Side-chain swaps in a nanobody directed at a DUF424 family protein

The site on this DUF424 family protein from Thermoprotei poses a mixed chemical problem. Aliphatic and aromatic side chains offer surface to bury, but they lie among polar groups and exposed strand backbone, which need hydrogen-bond partners once water is displaced. The binder is a nanobody (VHH) of 124 residues. All structures and binding outcomes described here come from computation, and none has been measured.

Target sequence: MADLYSLKIIKTESSKTVLVCDAELLGKKFTESKGVLDISEEYYGGEIVEEEAVMTELINADYISLVGERSVNLGVKSGMIHPEAVTRISGIPYAIFVNTLF

Starting nanobody: QVQLQESGGGLVQAGGSLKLSCTASGLISYILVMGWFRQIARKKREFVASINAAGGSTNYLDSVKGRFIISRDDAKNTLYLQMNSLKPEDTAVYYCAAVIRSPGNLALPEPPYWGQGTQVTVSS

Predicted structure:
């Protein structure tokens, strides 16, 4: 079976935001003392895609949010996510990349 | 959750140098990226330079590359901008900015936090 991801792209006149999570994580929520990881369908629900579509859209994104082992690994593989930027909550890895401040 | 305080602005002659400082307090461990912007009157704030918390990668506005150097001192929670070979067109209010991850959803950022700005004036 192909690995599946939810891919959501938000474009404005000046920016591109890419939100990706492992498809099976949609709707889940993890809470620890340091904060909440909320993978709501409202924010992360996008097109269900395979790896190639994710990798294509990560290029030239101004803001990237990645949740889940497979999604974070694609961020690192693409060179957009520095490995030290990956953190975890309840065993779930997540990472954020901000190319520029707006 | 994050407070930013700039210092180091002032009046300098063209060709001169200044070093800006920005001290961060509050939820500093949540910081993803810090940077400097500048604003000339009646114009939109312009990106100048940024530095990522993870890995320390930097980005610069093309017109300041080779003249400005952004850096951080993690022990002091202080961001710096070394400005060399200053030109009259560098005259602006310089703002420190930071983006943090949200405690309410760690996968999402909050809108940027801004300092109050420090005036840099470069005389010809």
């Amino acid at each position: 079976m192909a690995d599946l991801y939810s891919l959501k792209i938000i474009k404005t006149e000046s920016s591109k935001t890419v939100l990706v999570c492992d498809a099976e994580l949609l709707g889940k929520k993890f809470t620890e003392s340091k904060g909440v990881l909320d993978i709501s369908e409202e924010y992360y629900g996008g097109e269900i895609v395979e790896e190639e579509a994710v990798m294509t859209e990560l290029i030239n994104a101004d803001y990237i949010s990645l949740v889940g082992e497979r999604s974070v690994n694609l961020g690192v593989k693409s060179g957009m996510i520095h490995p030290e930027a990956v953190t975890r909550i309840s065993g779930i890895p997540y990472a954020i990349f901000v190319n520029t401040l707006f | 959750q994050v407070q930013l305080q700039e210092s180091g602005g002032g009046l300098v002659q063209a060709g001169g140098s200044l070093k800006l400082s920005c001290t961060a307090s509050g939820l500093i461990s949540y910081i993803l990226v810090m940077g400097w912007f500048r604003q000339i009157a009646r114009k939109k704030r312009e990106f100048v330079a940024s530095i990522n918390a993870a890995g320390g990668s930097t980005n610069y506005l093309d017109s300041v590359k080779g003249r400005f150097i952004i850096s951080r001192d993690d022990a002091k929670n202080t961001l710096y901008l070394q400005m060399n070979s200053l030109k009259p067109e560098d005259t602006a209010v310089y703002y420190c900015a930071a983006v943090i991850r949200s405690p309410g959803n760690l996968a999402l950022p909050e809108p940027p936090y801004w300092g109050q700005g420090t005036q840099v004036t470069v005389s010809s």

Numbering runs sequentially along each chain and follows no antibody scheme. In the starting model, the binder's CDR3 runs beside the target strand containing Val36 and Asp38 and reaches the target's Tyr43, Tyr44 and Tyr63. CDR1 and framework residues cover the target's Ile96, Val98, Leu101 and Phe102. Each step makes one or more swaps in the current lead, the best binder so far, and is judged against it.

The first step is G55L in CDR2, where the glycine only grazes the target's His82 and Glu84. The swap is flagged as a possible affinity gain. Leu55 rests against His82, and the binder's Ala107 picks up the target's Tyr94. Meanwhile the binder's Tyr30 loses its hydrogen bond to the backbone of the target's Lys34, and the binder's Ala54 leaves the target's Glu84 and Ala85. Leucine probably buries surface that glycine cannot reach, although the distant changes suggest that the whole binder also settles differently. G55L is carried forward.

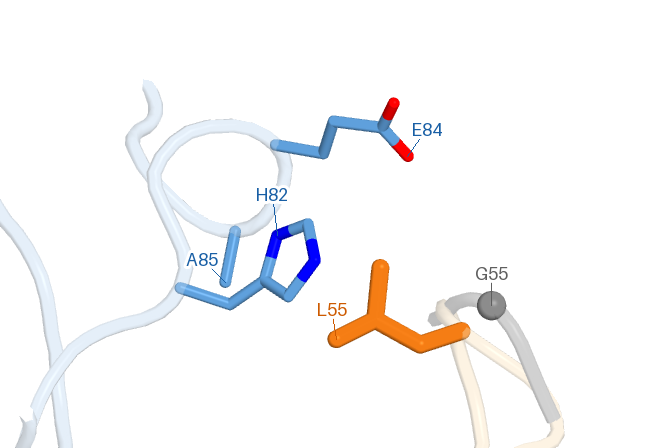
G55L near the target's His82, Glu84 and Ala85, with the old binder overlaid on the new model, the old side chain gray, the new one orange and target residues blue. Dashes in these pictures mark polar contacts in a single prediction; the text counts only contacts that most of the models share.

Next comes L106Q in CDR3. The leucine lies against the target's Gly35 and Tyr94 and pairs its backbone with that of the target's Val36. With L106Q, the binder is expected to bind less tightly. Glutamine keeps these contacts and also reaches the target's Ile89, so the likely cost is a polar amide placed in largely nonpolar surroundings. The lead is unchanged.

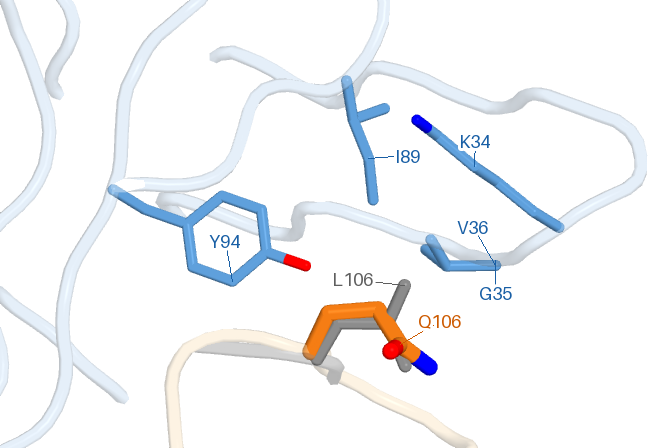
L106Q among the target's Gly35, Val36, Ile89 and Tyr94.

S50A/L106I alters the same leucine together with Ser50 of CDR2, which just brushes the target's Thr100. In this model, the pair appears to leave the binder no better or worse at binding. Ala50 sits against Thr100, while Ile106 keeps the backbone pairing and Tyr94 and trades the target's Gly35 for side-on contact with Val36 and Leu37. Both swaps may be harmless, or their effects may cancel. Neither is kept.

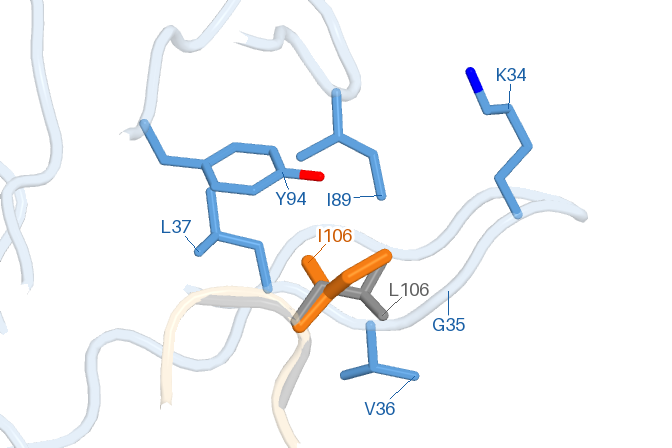
L106I beside the target's Gly35, Val36, Leu37 and Tyr94.

S50Q/P109I combines another change at that serine with replacement of a CDR3 proline that rests on the target's Tyr63 and Ile96. The prediction classes this mutant as affinity-reducing. Gln50 donates or accepts a hydrogen bond at the target's Thr100, and Ile109 keeps the proline's partners. Nearby contacts rearrange, with the binder's Ala107 moving from the target's Tyr94 to Tyr44. Losing the proline ring may loosen the loop, but the glutamine could also be responsible. The pair is dropped.

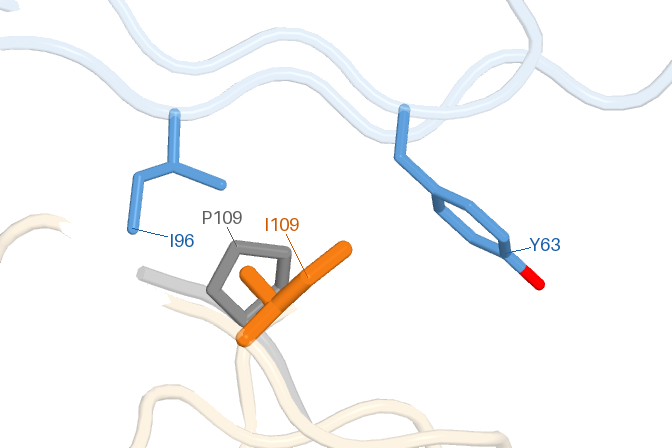
P109I with the target's Tyr63 and Ile96.

L108W replaces the CDR3 leucine that nestles against the target's helical Tyr43 and Tyr44. The computed binding call is a large loss. Tryptophan retains Tyr43 and reaches the target's Leu19 but gives up Tyr44. A broad, rigid indole probably fits poorly in a space that suits a branched aliphatic chain. Leu108 stays.

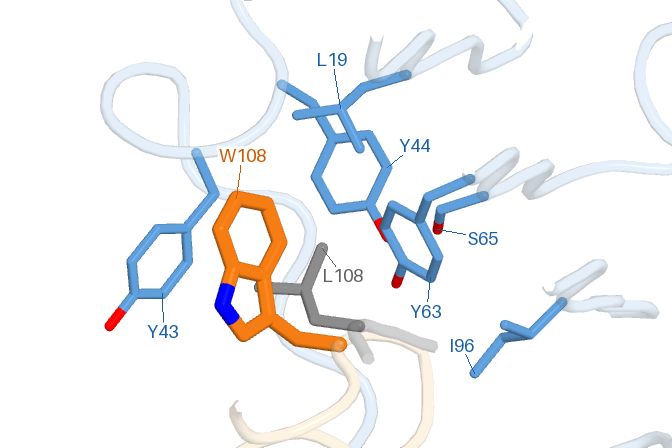
L108W near the target's Leu19, Tyr43 and Tyr44.

I28T/V33A changes two CDR1 residues: Ile28 has no lasting contact with the target, and Val33 lies on the target's Val98 and Phe102. Under this variant, interaction is predicted to be disfavored. Neither Thr28 nor Ala33 holds a steady contact. Lost hydrophobic burial at position 33 is the simplest explanation, though an indirect effect of the threonine cannot be excluded. Both swaps are set aside.

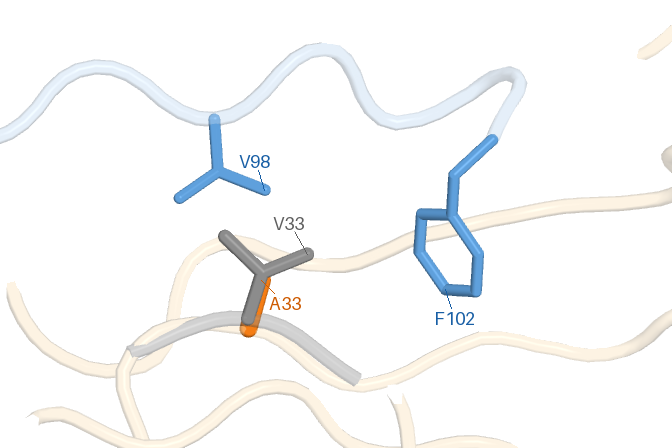
V33A with the target's Val98 and Phe102.

L106S returns to the leucine that meets the target's Gly35, Val36 and Tyr94. It is flagged for a possible loss of affinity. Serine keeps the backbone pairing and Tyr94, and adds a hydrogen bond to the Val36 backbone, but no longer covers Gly35. As with glutamine, a polar side chain seems a poor exchange for nonpolar bulk here, even when it finds a partner. The lead keeps its leucine.

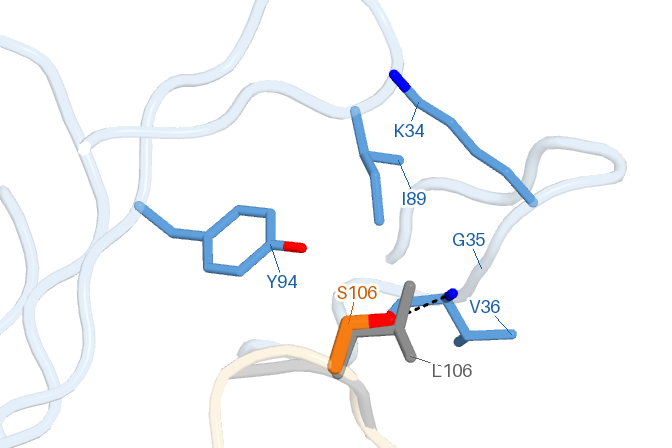
L106S beside the target's Gly35, Val36 and Tyr94.

L55N/P109V replaces the leucine on the target's His82 and the proline on the target's Tyr63 and Ile96. With these swaps, the binder is expected to bind more weakly. Asn55 loses His82 and only skims the target's Glu84, while Val109 keeps both of the proline's partners. The result fits a benefit from leucine at 55, from proline at 109, or from both. Neither swap is adopted.

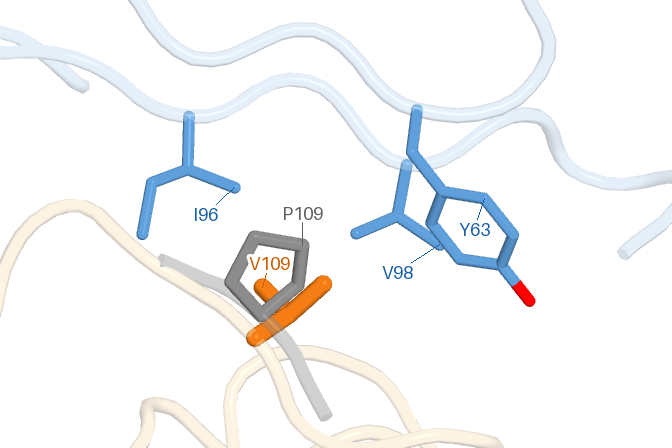
P109V near the target's Tyr63, Ile96 and Val98.

G35N adds a side chain to the binder's own Gly35, in CDR1, which makes only glancing contact with the target's Phe102. In this model, the swap appears to leave the binder worse at binding. Asn35 lies just within reach of the target's Thr100, and the binder's Val99 loses its hold on Phe102. The added amide may crowd the hydrophobic patch around that ring. The glycine is retained.

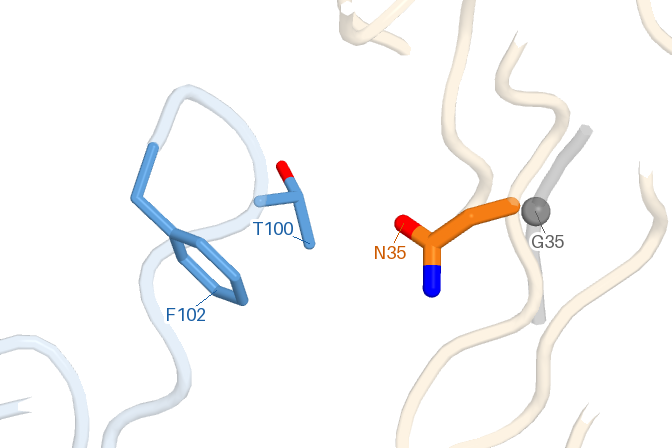
G35N with the target's Thr100 and Phe102.

A107F enlarges the CDR3 alanine that touches the target's Tyr94 and hydrogen-bonds through its backbone to the target's Ser65. The mutant is computed to be strongly affinity-reducing. No reliable bound arrangement emerges, so new contacts cannot be assigned. With its backbone held close to the target, this position probably has no room for a ring. The swap is discarded.

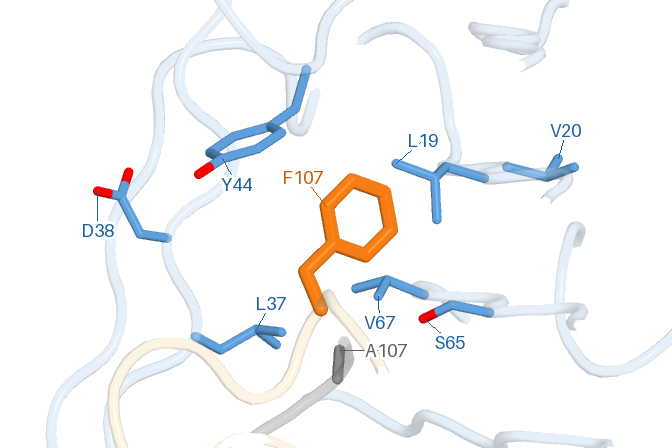
A107F amid the target's Leu37, Tyr44, Ser65 and Val67.

L108F puts another aromatic residue in place of the leucine on the target's Tyr43 and Tyr44. The predicted call is a large loss of binding. Phenylalanine leaves both tyrosines and has only marginal contact with the target's Leu19 and Ile96, although the binder's Leu106 gains contact with the target's Val36. Taken with tryptophan, this suggests that shape matters here as well as hydrophobicity. The lead stands.

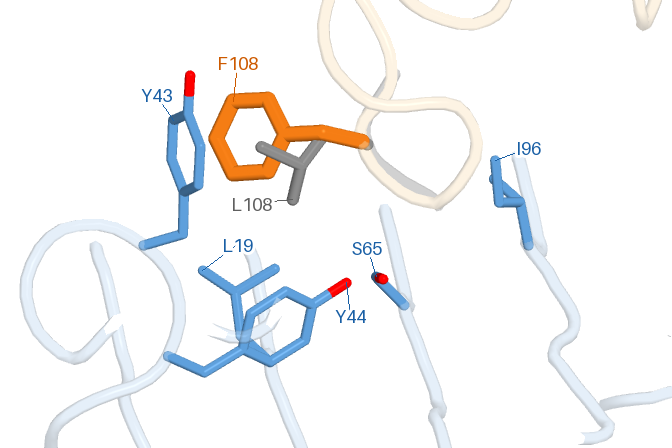
L108F near the target's Leu19, Tyr43, Tyr44 and Ile96.

A107Y again replaces the alanine next to the target's Ser65 and Tyr94. Under this variant, interaction is predicted to be strongly disfavored. The binder cannot be placed on the target with confidence. A hydroxyl evidently does nothing to rescue the ring, consistent with a shortage of space. Ala107 remains.

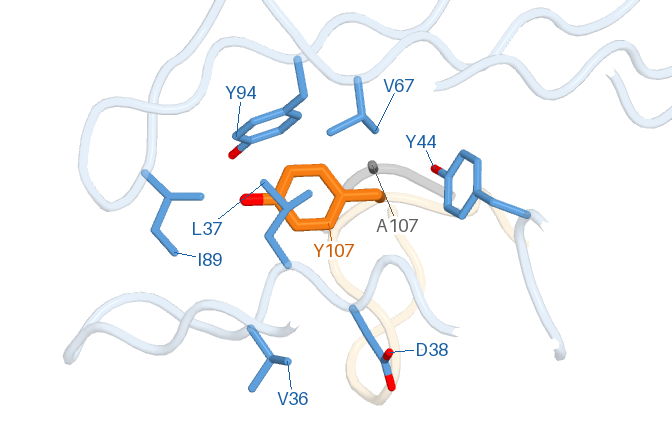
A107Y overlaid on the earlier design's model, with the target's Leu37, Tyr44, Val67 and Tyr94.

N105E changes a CDR3 asparagine that hydrogen-bonds to the backbone of the target's Asp38 and lies against both Asp38 and Tyr43. The flag here is a possible large loss of affinity. The model yields no trustworthy complex. Glutamate is longer, lacks the amide's hydrogen-bond donor and would bring negative charge next to the aspartate, any of which could explain the result. It is not kept.

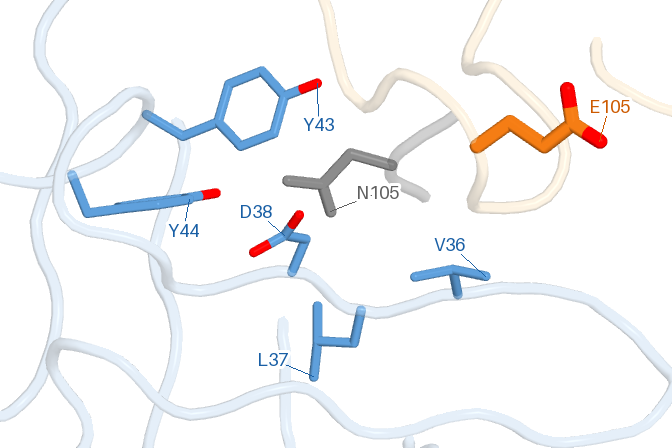
N105E overlaid on the earlier design's model, with the target's Asp38, Tyr43 and Tyr44.

G104E/L106I changes a CDR3 glycine that lightly touches the target's Val36, along with the leucine on the target's Gly35 and Tyr94. With this pair, the binder is expected to bind more tightly. Ile106 preserves the backbone pairing and spreads across the target's Gly35, Val36, Leu37, Ile89 and Tyr94, whereas Glu104 only brushes Val36 and Tyr43. The fuller nonpolar fit may help, but L106I brought no predicted gain alongside S50A, so the credit belongs to the pair. Both swaps join G55L in the current lead.

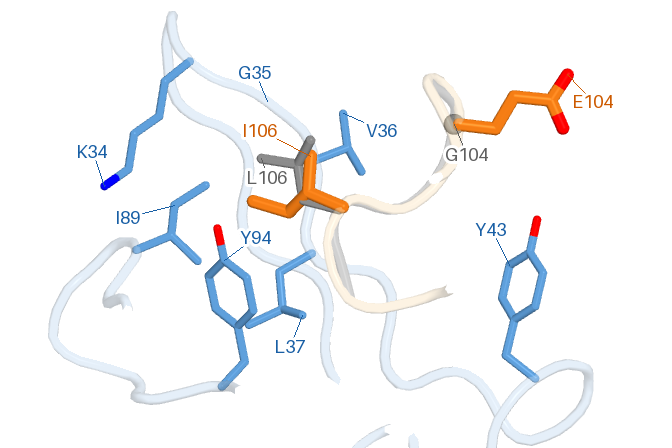
G104E/L106I along the target's Gly35, Val36, Leu37, Tyr43, Ile89 and Tyr94.

G35L/A107F enlarges both the binder glycine near the target's Phe102 and the alanine at the target's Ser65 and Tyr94. In this model, the combination appears to leave the binder far worse at binding. No dependable placement is found. A107F alone had a similar effect on the previous lead, so little can be learned about Leu35. Neither swap is retained.

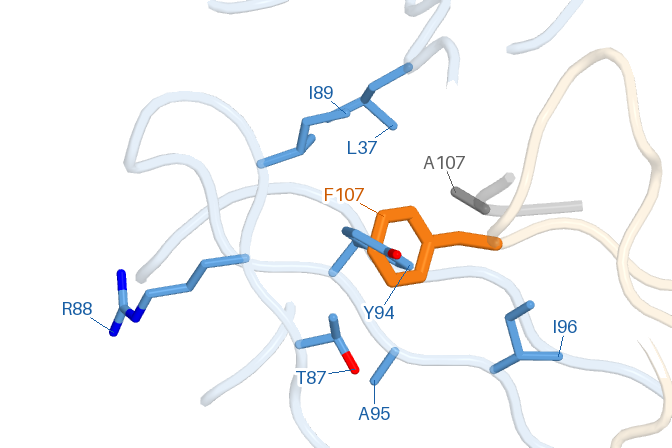
A107F overlaid on the earlier design's model, with the target's Leu37, Ile89, Tyr94 and Ile96.

A107S/L108H makes that alanine polar, along with the neighboring leucine, which now touches the target's Leu19, Tyr43 and Tyr44. The prediction classes the mutant as strongly affinity-reducing. The bound arrangement is again too uncertain to describe. Burying two polar groups may be costly, and histidine is another ring at position 108, but their effects cannot be separated. The lead is unchanged.

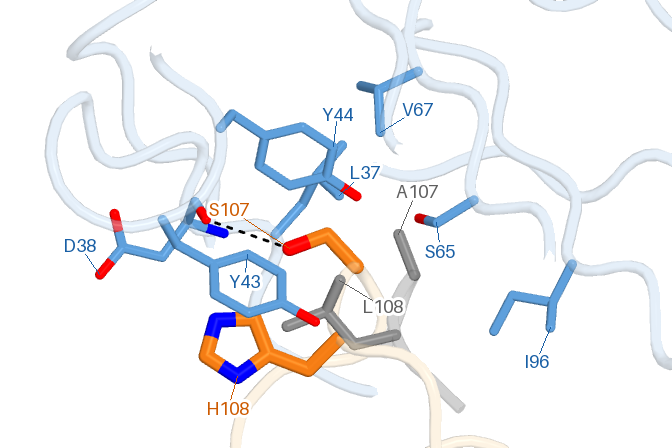
A107S/L108H among the target's Leu37, Tyr43, Tyr44 and Ser65.

A107T/P112W replaces the alanine at the target's Ser65 and Tyr94 and a CDR3 proline lying on the target's Phe102. The computed call is a large loss. Thr107 keeps the alanine's partners, adds the target's Leu37 and Val67, and hydrogen-bonds to Tyr44. Trp112, however, meets the target's Thr100 instead of Phe102. The binder's Val33 also loses Phe102, and its Phe37 and Phe47 lose the target's Leu101. Disruption of this hydrophobic patch may outweigh the new contacts, though neither swap is tested alone. Both are dropped.

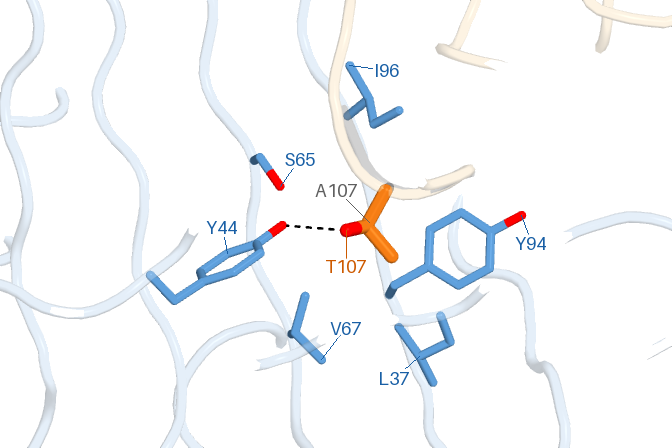
A107T with the target's Leu37, Tyr44, Ser65, Val67 and Tyr94.

The best design overall carries G55L/G104E/L106I. It is predicted to bind far better than the starting nanobody, with moderate confidence in the modelled interface.

Final nanobody: QVQLQESGGGLVQAGGSLKLSCTASGLISYILVMGWFRQIARKKREFVASINAALGSTNYLDSVKGRFIISRDDAKNTLYLQMNSLKPEDTAVYYCAAVIRSPENIALPEPPYWGQGTQVTVSS

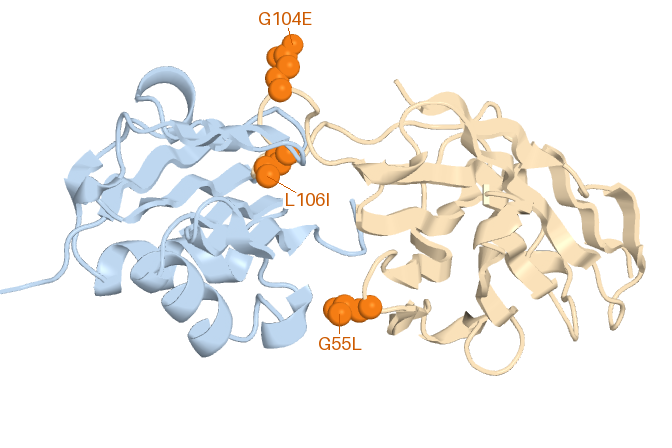
The whole final complex, with the target pale blue, the binder pale orange and side chains that differ from the start as orange spheres.

For this target, the predictions favor a closely fitted CDR3 at binder positions 105 to 109. Asparagine at 105 bonds to the backbone of the target's Asp38. Position 106 pairs with the target's Val36 and prefers a branched nonpolar side chain, with isoleucine doing best in company with Glu104. Alanine at 107 sits by the target's Ser65, leucine at 108 fits the target's Tyr43 and Tyr44, and proline at 109 covers the target's Tyr63 and Ile96. Outside this stretch, the models favor leucine at 55 against the target's His82 and an intact nonpolar patch, in which the binder's Val33, Phe37, Phe47, Val99, Pro112 and Trp114 surround the target's segment from Val98 to Phe102, with glycine left at binder position 35. They argue against aromatic rings at 107 or 108, polar side chains at 106 and glutamate at 105, and they suggest that an extra hydrogen bond is no reliable substitute for a good nonpolar fit.